The target was shikimate kinase from Flavobacteriales.

Target sequence: MSNTHIIILGYMGCGKSTIAKKLTSVLGFSHVDLDKQIELSIKMSISDFFNINGEIEFRKIEKKILEKSLKSKTQTIISLGGGTPCYYDNMDFILKVSNNVFFINTSLDELTDRLFKEKDSRPLIKSFQSKDSLKEFVAKHLFERIVYYKRSNHTIKDENKSLEDLCNEIISKII

Starting nanobody, numbered sequentially rather than by an antibody scheme: DVQLVESGGGLVQPGGSLRLSCAASESISSDDDMAWYRQGPGEQRELVAVIMSDGFTYYADSVKGRFTISRDNAKNMVYLLMSNLRPEDTAVYYCNRDGSGPWGQGTQVTVSS

Modelled complex:
């Protein structure tokens, strides 16, 4: 029986935490939200830490907390931040320790719609005044990151699927 | 492994036009995002244009309004139509799938009087 963690990753706005929480409910495993684990460790929001200490220091801490979470002996559902797979050798390490890595591939239109509704709570995109300008940013930013996401063991297309359908598809592919 | 072969580069005067072509050795998937990058002498490779799998196009600010990316999935081709070329557009141009390697040899575009 495999004890590899179930890793949920994808671009911001793809619903990683929501999907991970539903999987937790269905499978009875623990859920670790990596961003929340980082915030517990640094005792402040990621946004504040980033503004005070900069990206390099954040990515060092992110890498440390990721490696710690992945070394846990208990099979866990782990949802990652959108940038987590993209830095250092993080994606290499993830794939070394898990065969259950899932990329939630949400369409550009759906990502843009969700992010536009949430933009005031996300410093990176807060300044965009139109959905069109946000879409251009998301397209470029996603393209720069998709090389990392597509290394996942499985790609789950999020096209007009319910949360239930997405979770059932993931469950069917867990090994 | 997909192989991408770039062609269509050459020497052109400022204000001129060129059409770059990119042939893929395998079918370009409906899920693939395709892009053109360029690398000038002593510079880092920079993103020029993307055509997303859904057809949405992105352009770097430096080429907006002058360059047009397109794709023909039936022919496994990606194109970059470059117009109103400037000396700063001089570079080796590379086609790319999903931002990943391996990179081809590229095609040289030189804009000079």
């Amino acid at each position: 029986m495999s004890n590899t963690h179930i890793i949920i990753l994808g671009y911001m706005g793809c619903g990683k935490s929501t999907i991970a929480k539903k999987l937790t409910s269905v499978l009875g495993f623990s859920h670790v939200d990596l961003d929340k684990q980082i915030e517990l460790s640094i005792k402040m929001s990621i946004s504040d830490f980033f503004n005070i200490n900069g990206e390099i220091e954040f990515r060092k801490i992110e890498k440390k907390i990721l490696e710690k979470s992945l070394k846990s002996k208990t099979q866990t559902i782990i949802s990652l931040g959108g940038g987590t797979p993209c830095y250092y050798d993080n994606m290499d390490f993830i794939l070394k320790v898990s065969n259950n890595v899932f990329f939630i591939n949400t369409s550009l239109d759906e990502l843009t719609d969700r992010l536009f509704k949430e933009k005031d709570s996300r410093p990176l995109i807060k300044s965009f005044q139109s959905k069109d300008s946000l879409k251009e940013f998301v397209a470029k930013h996603l393209f720069e990151r998709i090389v990392y996401y597509k290394r996942s063991n499985h790609t789950i297309k999020d096209e007009n699927k319910s949360l239930e359908d997405l979770c059932n598809e993931i469950i069917s592919k867990i090994i | 492994d997909v192989q991408l072969v770039e062609s269509g580069g050459g020497l052109v005067q400022p204000g001129g036009s060129l059409r770059l072509s990119c042939a893929a050795s395998e079918s370009i998937s409906s899920d693939d995002d395709m892009a053109w990058y360029r690398q000038g002498p002593g510079e880092q490779r920079e993103l020029v244009a993307v055509i997303m799998s859904d057809g949405f196009t992105y352009y770097a600010d430096s080429v907006k309004g002058r360059f047009t990316i397109s794709r023909d999935n039936a022919k496994n081709m990606v194109y970059l139509l470059m117009s109103n070329l400037r000396p700063e557009d001089t570079a080796v141009y590379y086609c790319n799938r999903d931002g990943s390697g391996p990179w081809g040899q590229g095609t040289q575009v030189t804009v000079s009087s």

Structures and outcomes alike were computed, with a score for each modelled interface standing in for laboratory measurement.

The first variant, p.Val50Phe with p.Met52Trp in CDR2, was a far poorer predicted binder than the starting design, which remained the incumbent. Val50 had rested against target Phe143 and Met52 against target Ala139, but the variant could not be placed reliably. The larger rings may have crowded this helical surface.

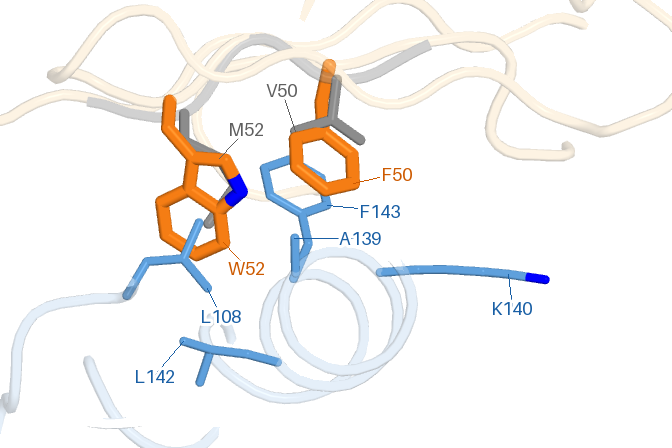
The p.Val50Phe and p.Met52Trp sites near target Ala139 and Phe143, with old side chains gray, new ones orange and target residues blue. Here and below, any dashes link polar atoms that lie close in one sampled model; some don't hold up in repeat predictions, and the text doesn't count them.

The CDR2 mutation p.Phe56Tyr was superior by the score and was carried forward. The ring still lay against target Leu108, Lys135 and Ala139, while packing against target Glu136 passed to binder Tyr58, and binder Met52 left Ala139. A hydroxyl may suit this partly polar patch, although no new hydrogen bond appeared to explain the gain.

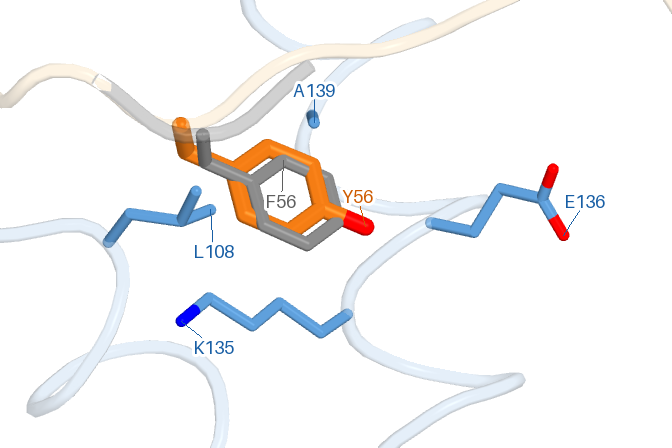
The p.Phe56Tyr site beside target Leu108, Lys135, Glu136 and Ala139.

Combining p.Ala35Phe in CDR1 with p.Val50Ile gave a far poorer predicted binder. Both original side chains had touched target Phe143, and no dependable pose emerged once they were enlarged. Space around that ring was probably limited.

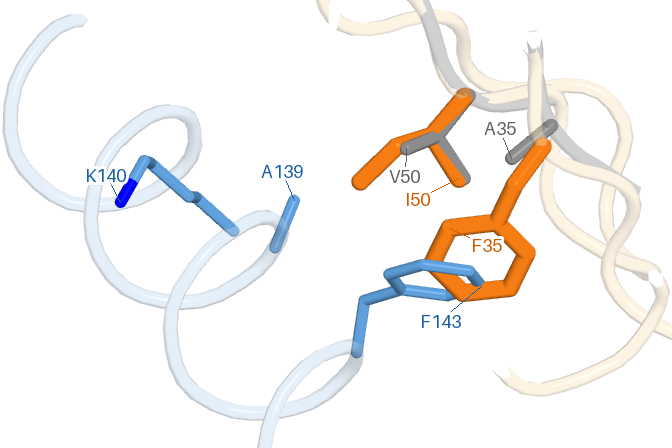
Mutations p.Ala35Phe and p.Val50Ile, laid onto the incumbent's pose near target Ala139, Lys140 and Phe143.

With p.Asp31Gly in CDR1 and p.Tyr58Phe in CDR2, the score was essentially unchanged, and the incumbent stood. Gly31 kept the backbone hydrogen bond to target Lys150 but lost the salt bridge to target Lys157. Phe58 stayed on target Lys140 and exchanged Glu136 for Ala139 and Phe143, while binder Tyr37 lost its contact with Phe143. Gains and losses may have cancelled.

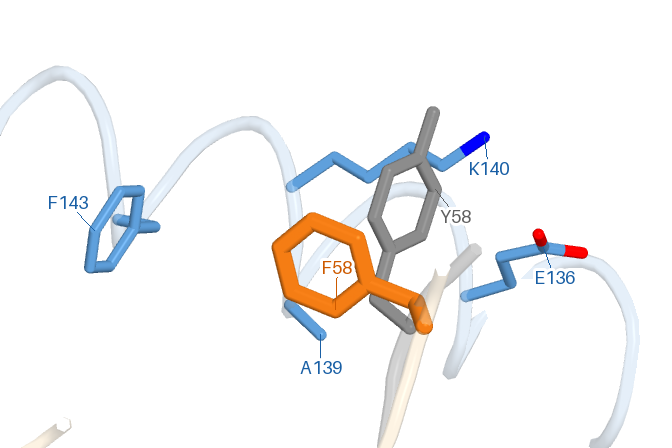
The p.Tyr58Phe site with target Glu136, Ala139, Lys140 and Phe143.

A variant pairing p.Tyr59Gln in CDR2 with p.Asp98Gln in CDR3 was inferior by the score. Position 59 only grazed the target in either form. Neutral Gln98 still touched target Lys150 but lost the salt bridge to it and the packing against target Ile146. The missing charge was a plausible cause, though it was not tested alone.

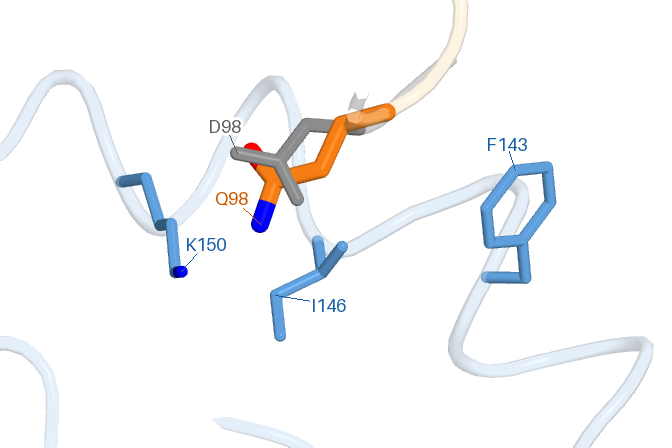
The p.Asp98Gln site near target Phe143, Ile146 and Lys150.

Introducing p.Val50Leu and p.Tyr56Leu produced a much poorer predicted binder. Val50 had met target Phe143, and Tyr56 had spanned target Leu108, Lys135 and Ala139, whereas the variant's placement was uncertain. Leucine is hydrophobic too, so shape probably mattered at one or both sites.

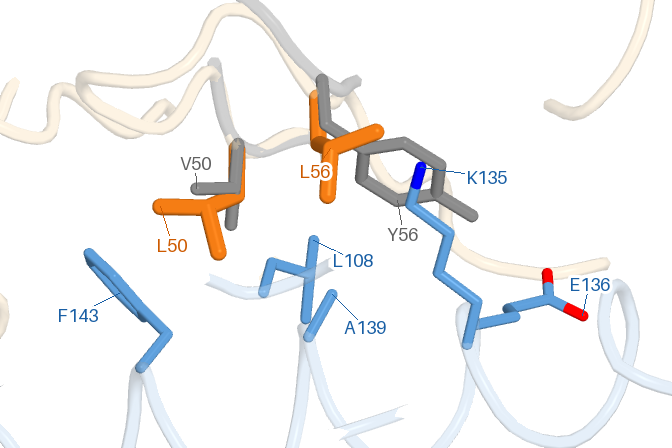
Mutations p.Val50Leu and p.Tyr56Leu, overlaid on the incumbent's pose near target Leu108, Lys135, Ala139 and Phe143.

On its own, p.Tyr58Thr was inferior to the incumbent by the score. Threonine retained the contact with target Lys140 but no longer reached target Glu136. Gains elsewhere, including a hydrogen bond from framework Tyr37 to target Glu144, did not compensate, suggesting that the broad ring was useful.

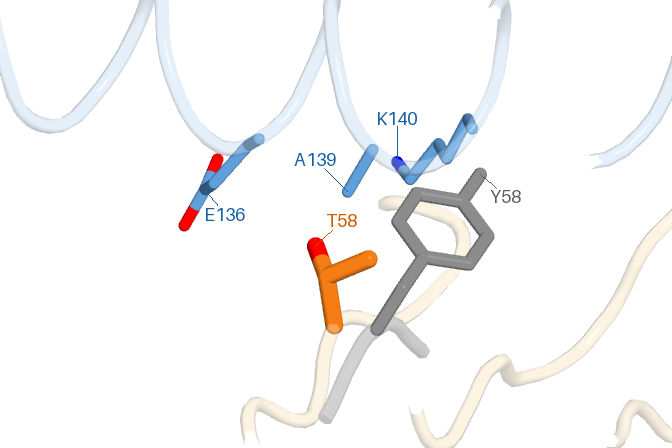
The p.Tyr58Thr site beside target Glu136, Ala139 and Lys140.

The pair p.Tyr56Ser and p.Tyr58Phe proved far inferior by the score. The tyrosines had covered a target patch including Leu108, Lys135, Glu136 and Lys140, and no credible complex was obtained without them. Since Phe58 had been tolerated in another pairing, removal of the ring at position 56 was the likelier cause.

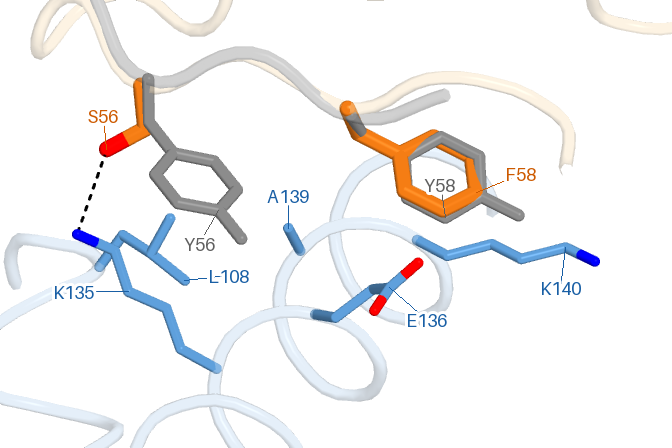
Mutations p.Tyr56Ser and p.Tyr58Phe with target Leu108, Lys135, Glu136 and Lys140.

Together, p.Tyr58Arg and the CDR3 mutation p.Gly99Lys made a far poorer predicted binder, with no trustworthy pose. Tyr58 had lain against target Glu136 and Lys140, and Gly99 had just brushed target Phe143. Repulsion between arginine and Lys140, or crowding by the new lysine, could have been responsible.

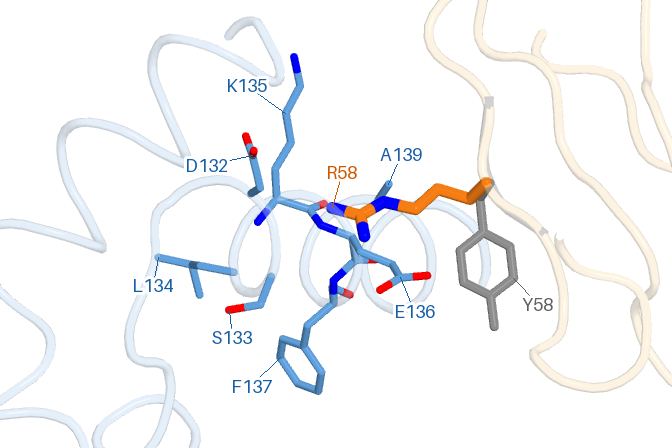
Mutation p.Tyr58Arg, laid onto the incumbent's pose near target Lys135, Glu136 and Ala139.

The variant carrying p.Val50Ala and, in CDR3, p.Ser100Lys was greatly inferior by the score. Yet Ala50 still touched target Phe143, Lys100 still touched target Val147, and binder Met52 gained packing. The contacts did not explain the decline.

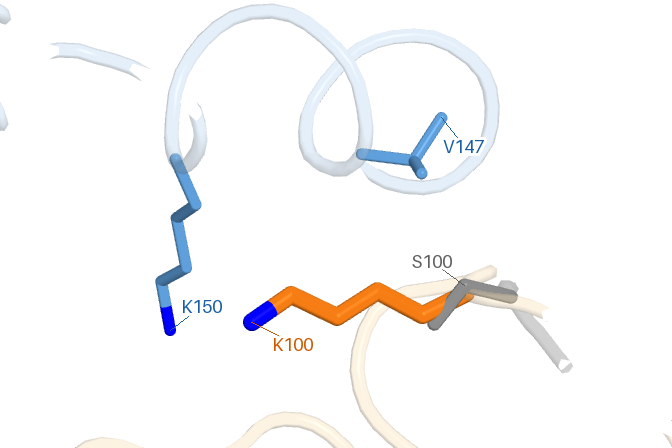
The p.Ser100Lys site beside target Val147 and Lys150.

Within CDR2, p.Asp54Ile with p.Tyr58Asp yielded a much poorer predicted binder whose position on the target was unresolved. Asp54 had only skimmed target Leu108. At position 58, a short acid replaced the ring beside target Glu136, which may have added repulsion to a loss of packing.

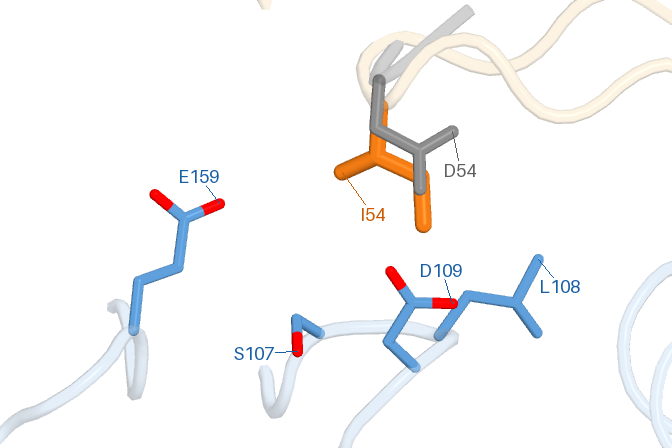
Mutation p.Asp54Ile, overlaid on the incumbent's pose near target Leu108 and Asp109.

Combining p.Tyr58Trp with p.Ser100Ala gave a better predicted binder, which became the incumbent. Tryptophan lay against target Glu136 and Lys140 as tyrosine had, while Ala100 made less contact with target Val147 than serine. The indole may have covered the aliphatic stems of the charged residues more fully, but neither mutation was isolated.

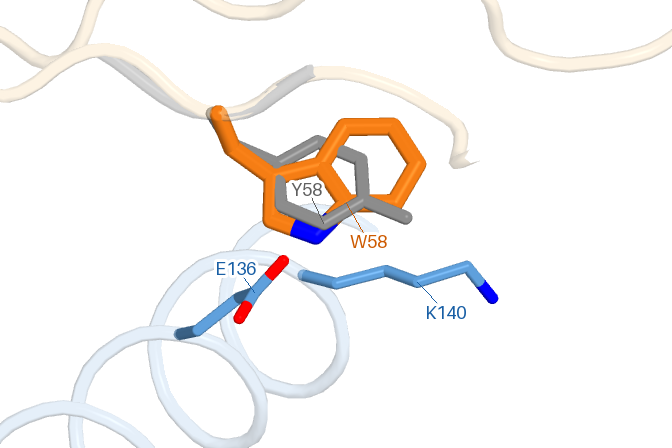
The p.Tyr58Trp site with target Glu136 and Lys140.

The single mutation p.Ala35Tyr was far inferior by the score. Alanine had sat against target Phe143, and the variant could not be positioned with confidence. As with Phe35 earlier, an aromatic side chain probably took up space needed by the target's ring.

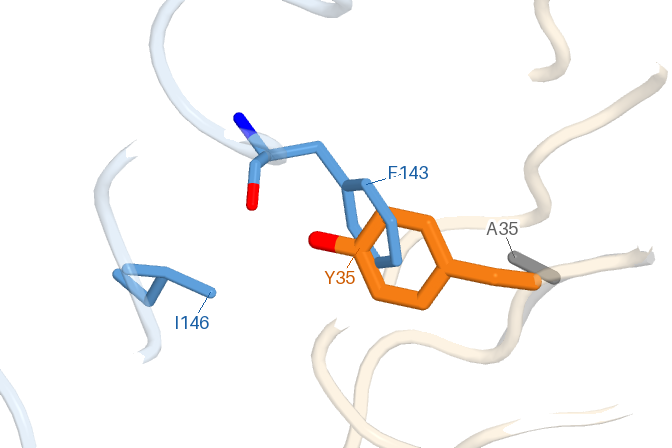
Mutation p.Ala35Tyr, laid onto the incumbent's pose near target Phe143 and Ile146.

With p.Trp58Asn and p.Asp98Glu, the nanobody became a far poorer predicted binder and lacked a reliable pose. Asparagine removed the ring that had covered target Glu136 and Lys140. Glutamate preserved the charge that had paired with target Lys150, but its extra length may have fitted badly. Either change could have contributed.

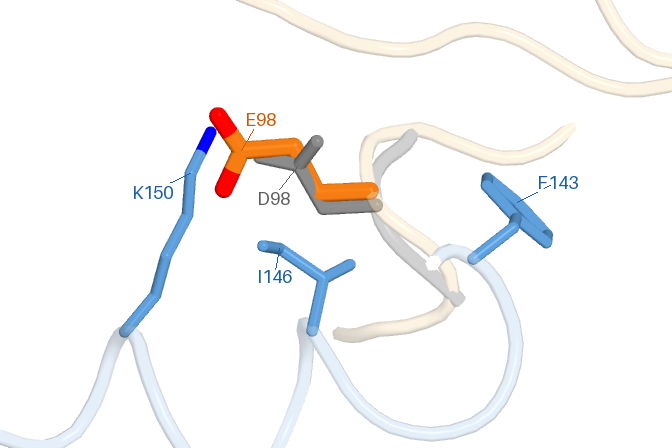
Mutation p.Asp98Glu, overlaid on the incumbent's pose near target Phe143, Ile146 and Lys150.

The p.Tyr59Leu variant was about level with the incumbent by the score and was not retained. Tyrosine and leucine both made only glancing contact with target Glu136, consistent with a peripheral position.

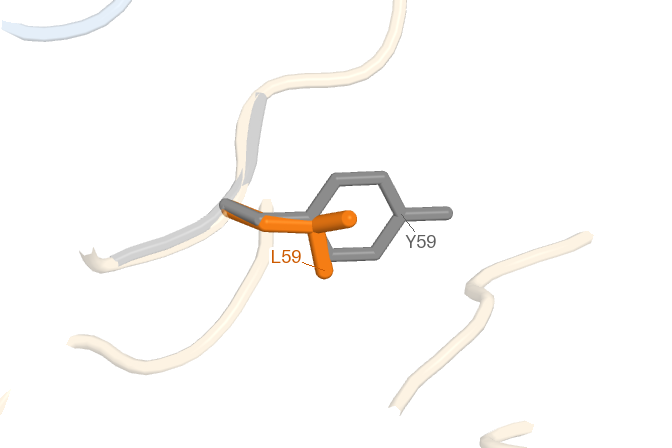
The p.Tyr59Leu site, with no target residue close enough to be drawn.

Pairing p.Tyr56Asp with p.Asp98Tyr left the design far inferior by the score, with no convincing placement. The first put a charge where a ring had met target Leu108 and Ala139, and the second removed the acidic partner of target Lys150. Each site had probably received chemistry better suited to the other.

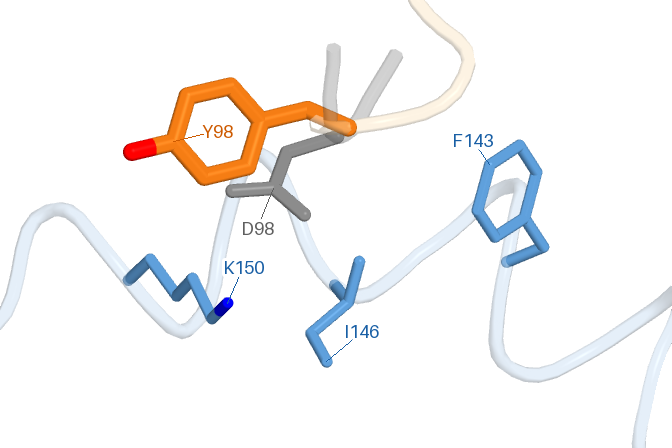
The p.Asp98Tyr site with target Phe143, Ile146 and Lys150.

A variant with p.Asp33Ser in CDR1 and p.Tyr56Trp was a much poorer predicted binder. Ser33 kept the contact with target Phe143, while Trp56 held target Leu108 and Lys135 but lost Ala139. The indole may have been too large to seat well, although an effect of serine could not be excluded.

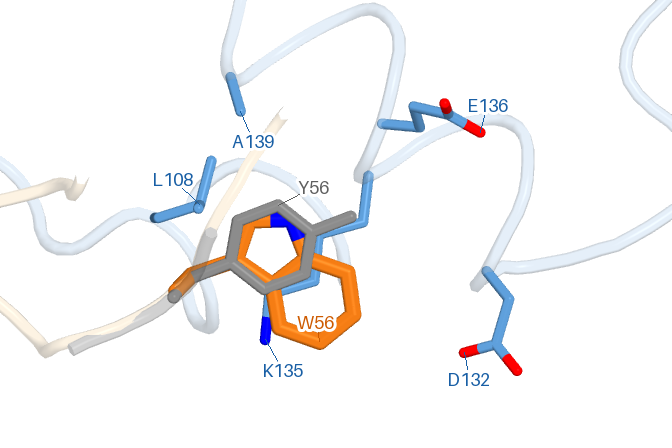
The p.Tyr56Trp site near target Leu108, Lys135 and Ala139.

The combination of p.Asp33Ile and p.Gly99Asn was superior by the score and replaced the incumbent. Ile33 kept the contact with target Phe143 and also reached Ile146, putting a hydrocarbon in place of a charge on this nonpolar patch. Where glycine had scarcely touched the target, Asn99 packed against Phe143 and hydrogen-bonded to the backbone of target Glu144. Binder Met52 and Ala100 also gained packing against target Leu142 and Val147, respectively. The contributions of the two mutations could not be separated.

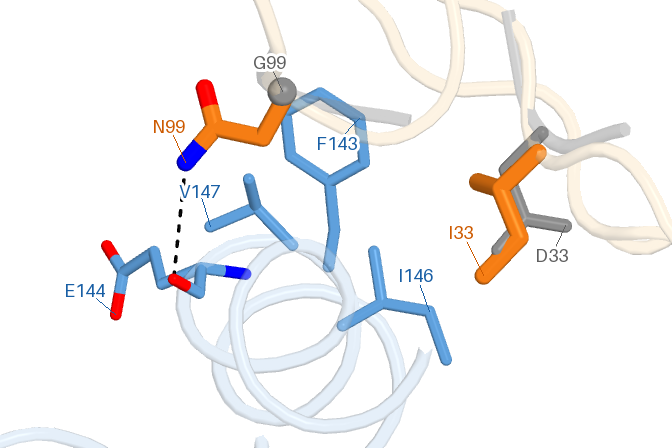
Mutations p.Asp33Ile and p.Gly99Asn with target Phe143, Glu144, Ile146 and Val147.

This variant was the best overall and a far better predicted binder than the starting nanobody, with a confidently modelled interface. It carried p.Asp33Ile, p.Phe56Tyr, p.Tyr58Trp, p.Gly99Asn and p.Ser100Ala.

Final sequence: DVQLVESGGGLVQPGGSLRLSCAASESISSDDIMAWYRQGPGEQRELVAVIMSDGYTWYADSVKGRFTISRDNAKNMVYLLMSNLRPEDTAVYYCNRDNAGPWGQGTQVTVSS

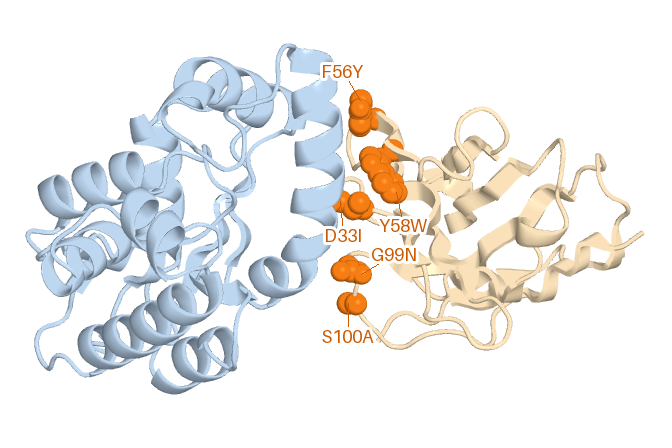
The whole final complex, with the target pale blue, the binder pale orange and side chains that differ from the start as orange spheres.

The predictions favored a binder that enclosed target Phe143 without crowding it, using Ile33, Ala35, Tyr37, Leu47, Val50 and Asn99. Position 35 appeared to need a small side chain, and every replacement of Val50 fared badly, though always alongside another mutation. In CDR2, they favored tyrosine at 56 against target Leu108, Lys135 and Ala139, and a broad aromatic at 58 across target Glu136 and Lys140. Acidic binder residues completed the modelled interface, with Asp32 and Asp98 paired to target Lys150 and the apparently more dispensable Asp31 to target Lys157, while binder Lys64 paired with target Glu136. On this evidence, much of it from paired mutations, the changes to avoid were added bulk at 35 or 50, nonaromatic residues at 56 or 58, possibly tryptophan at 56, and replacement of Asp98.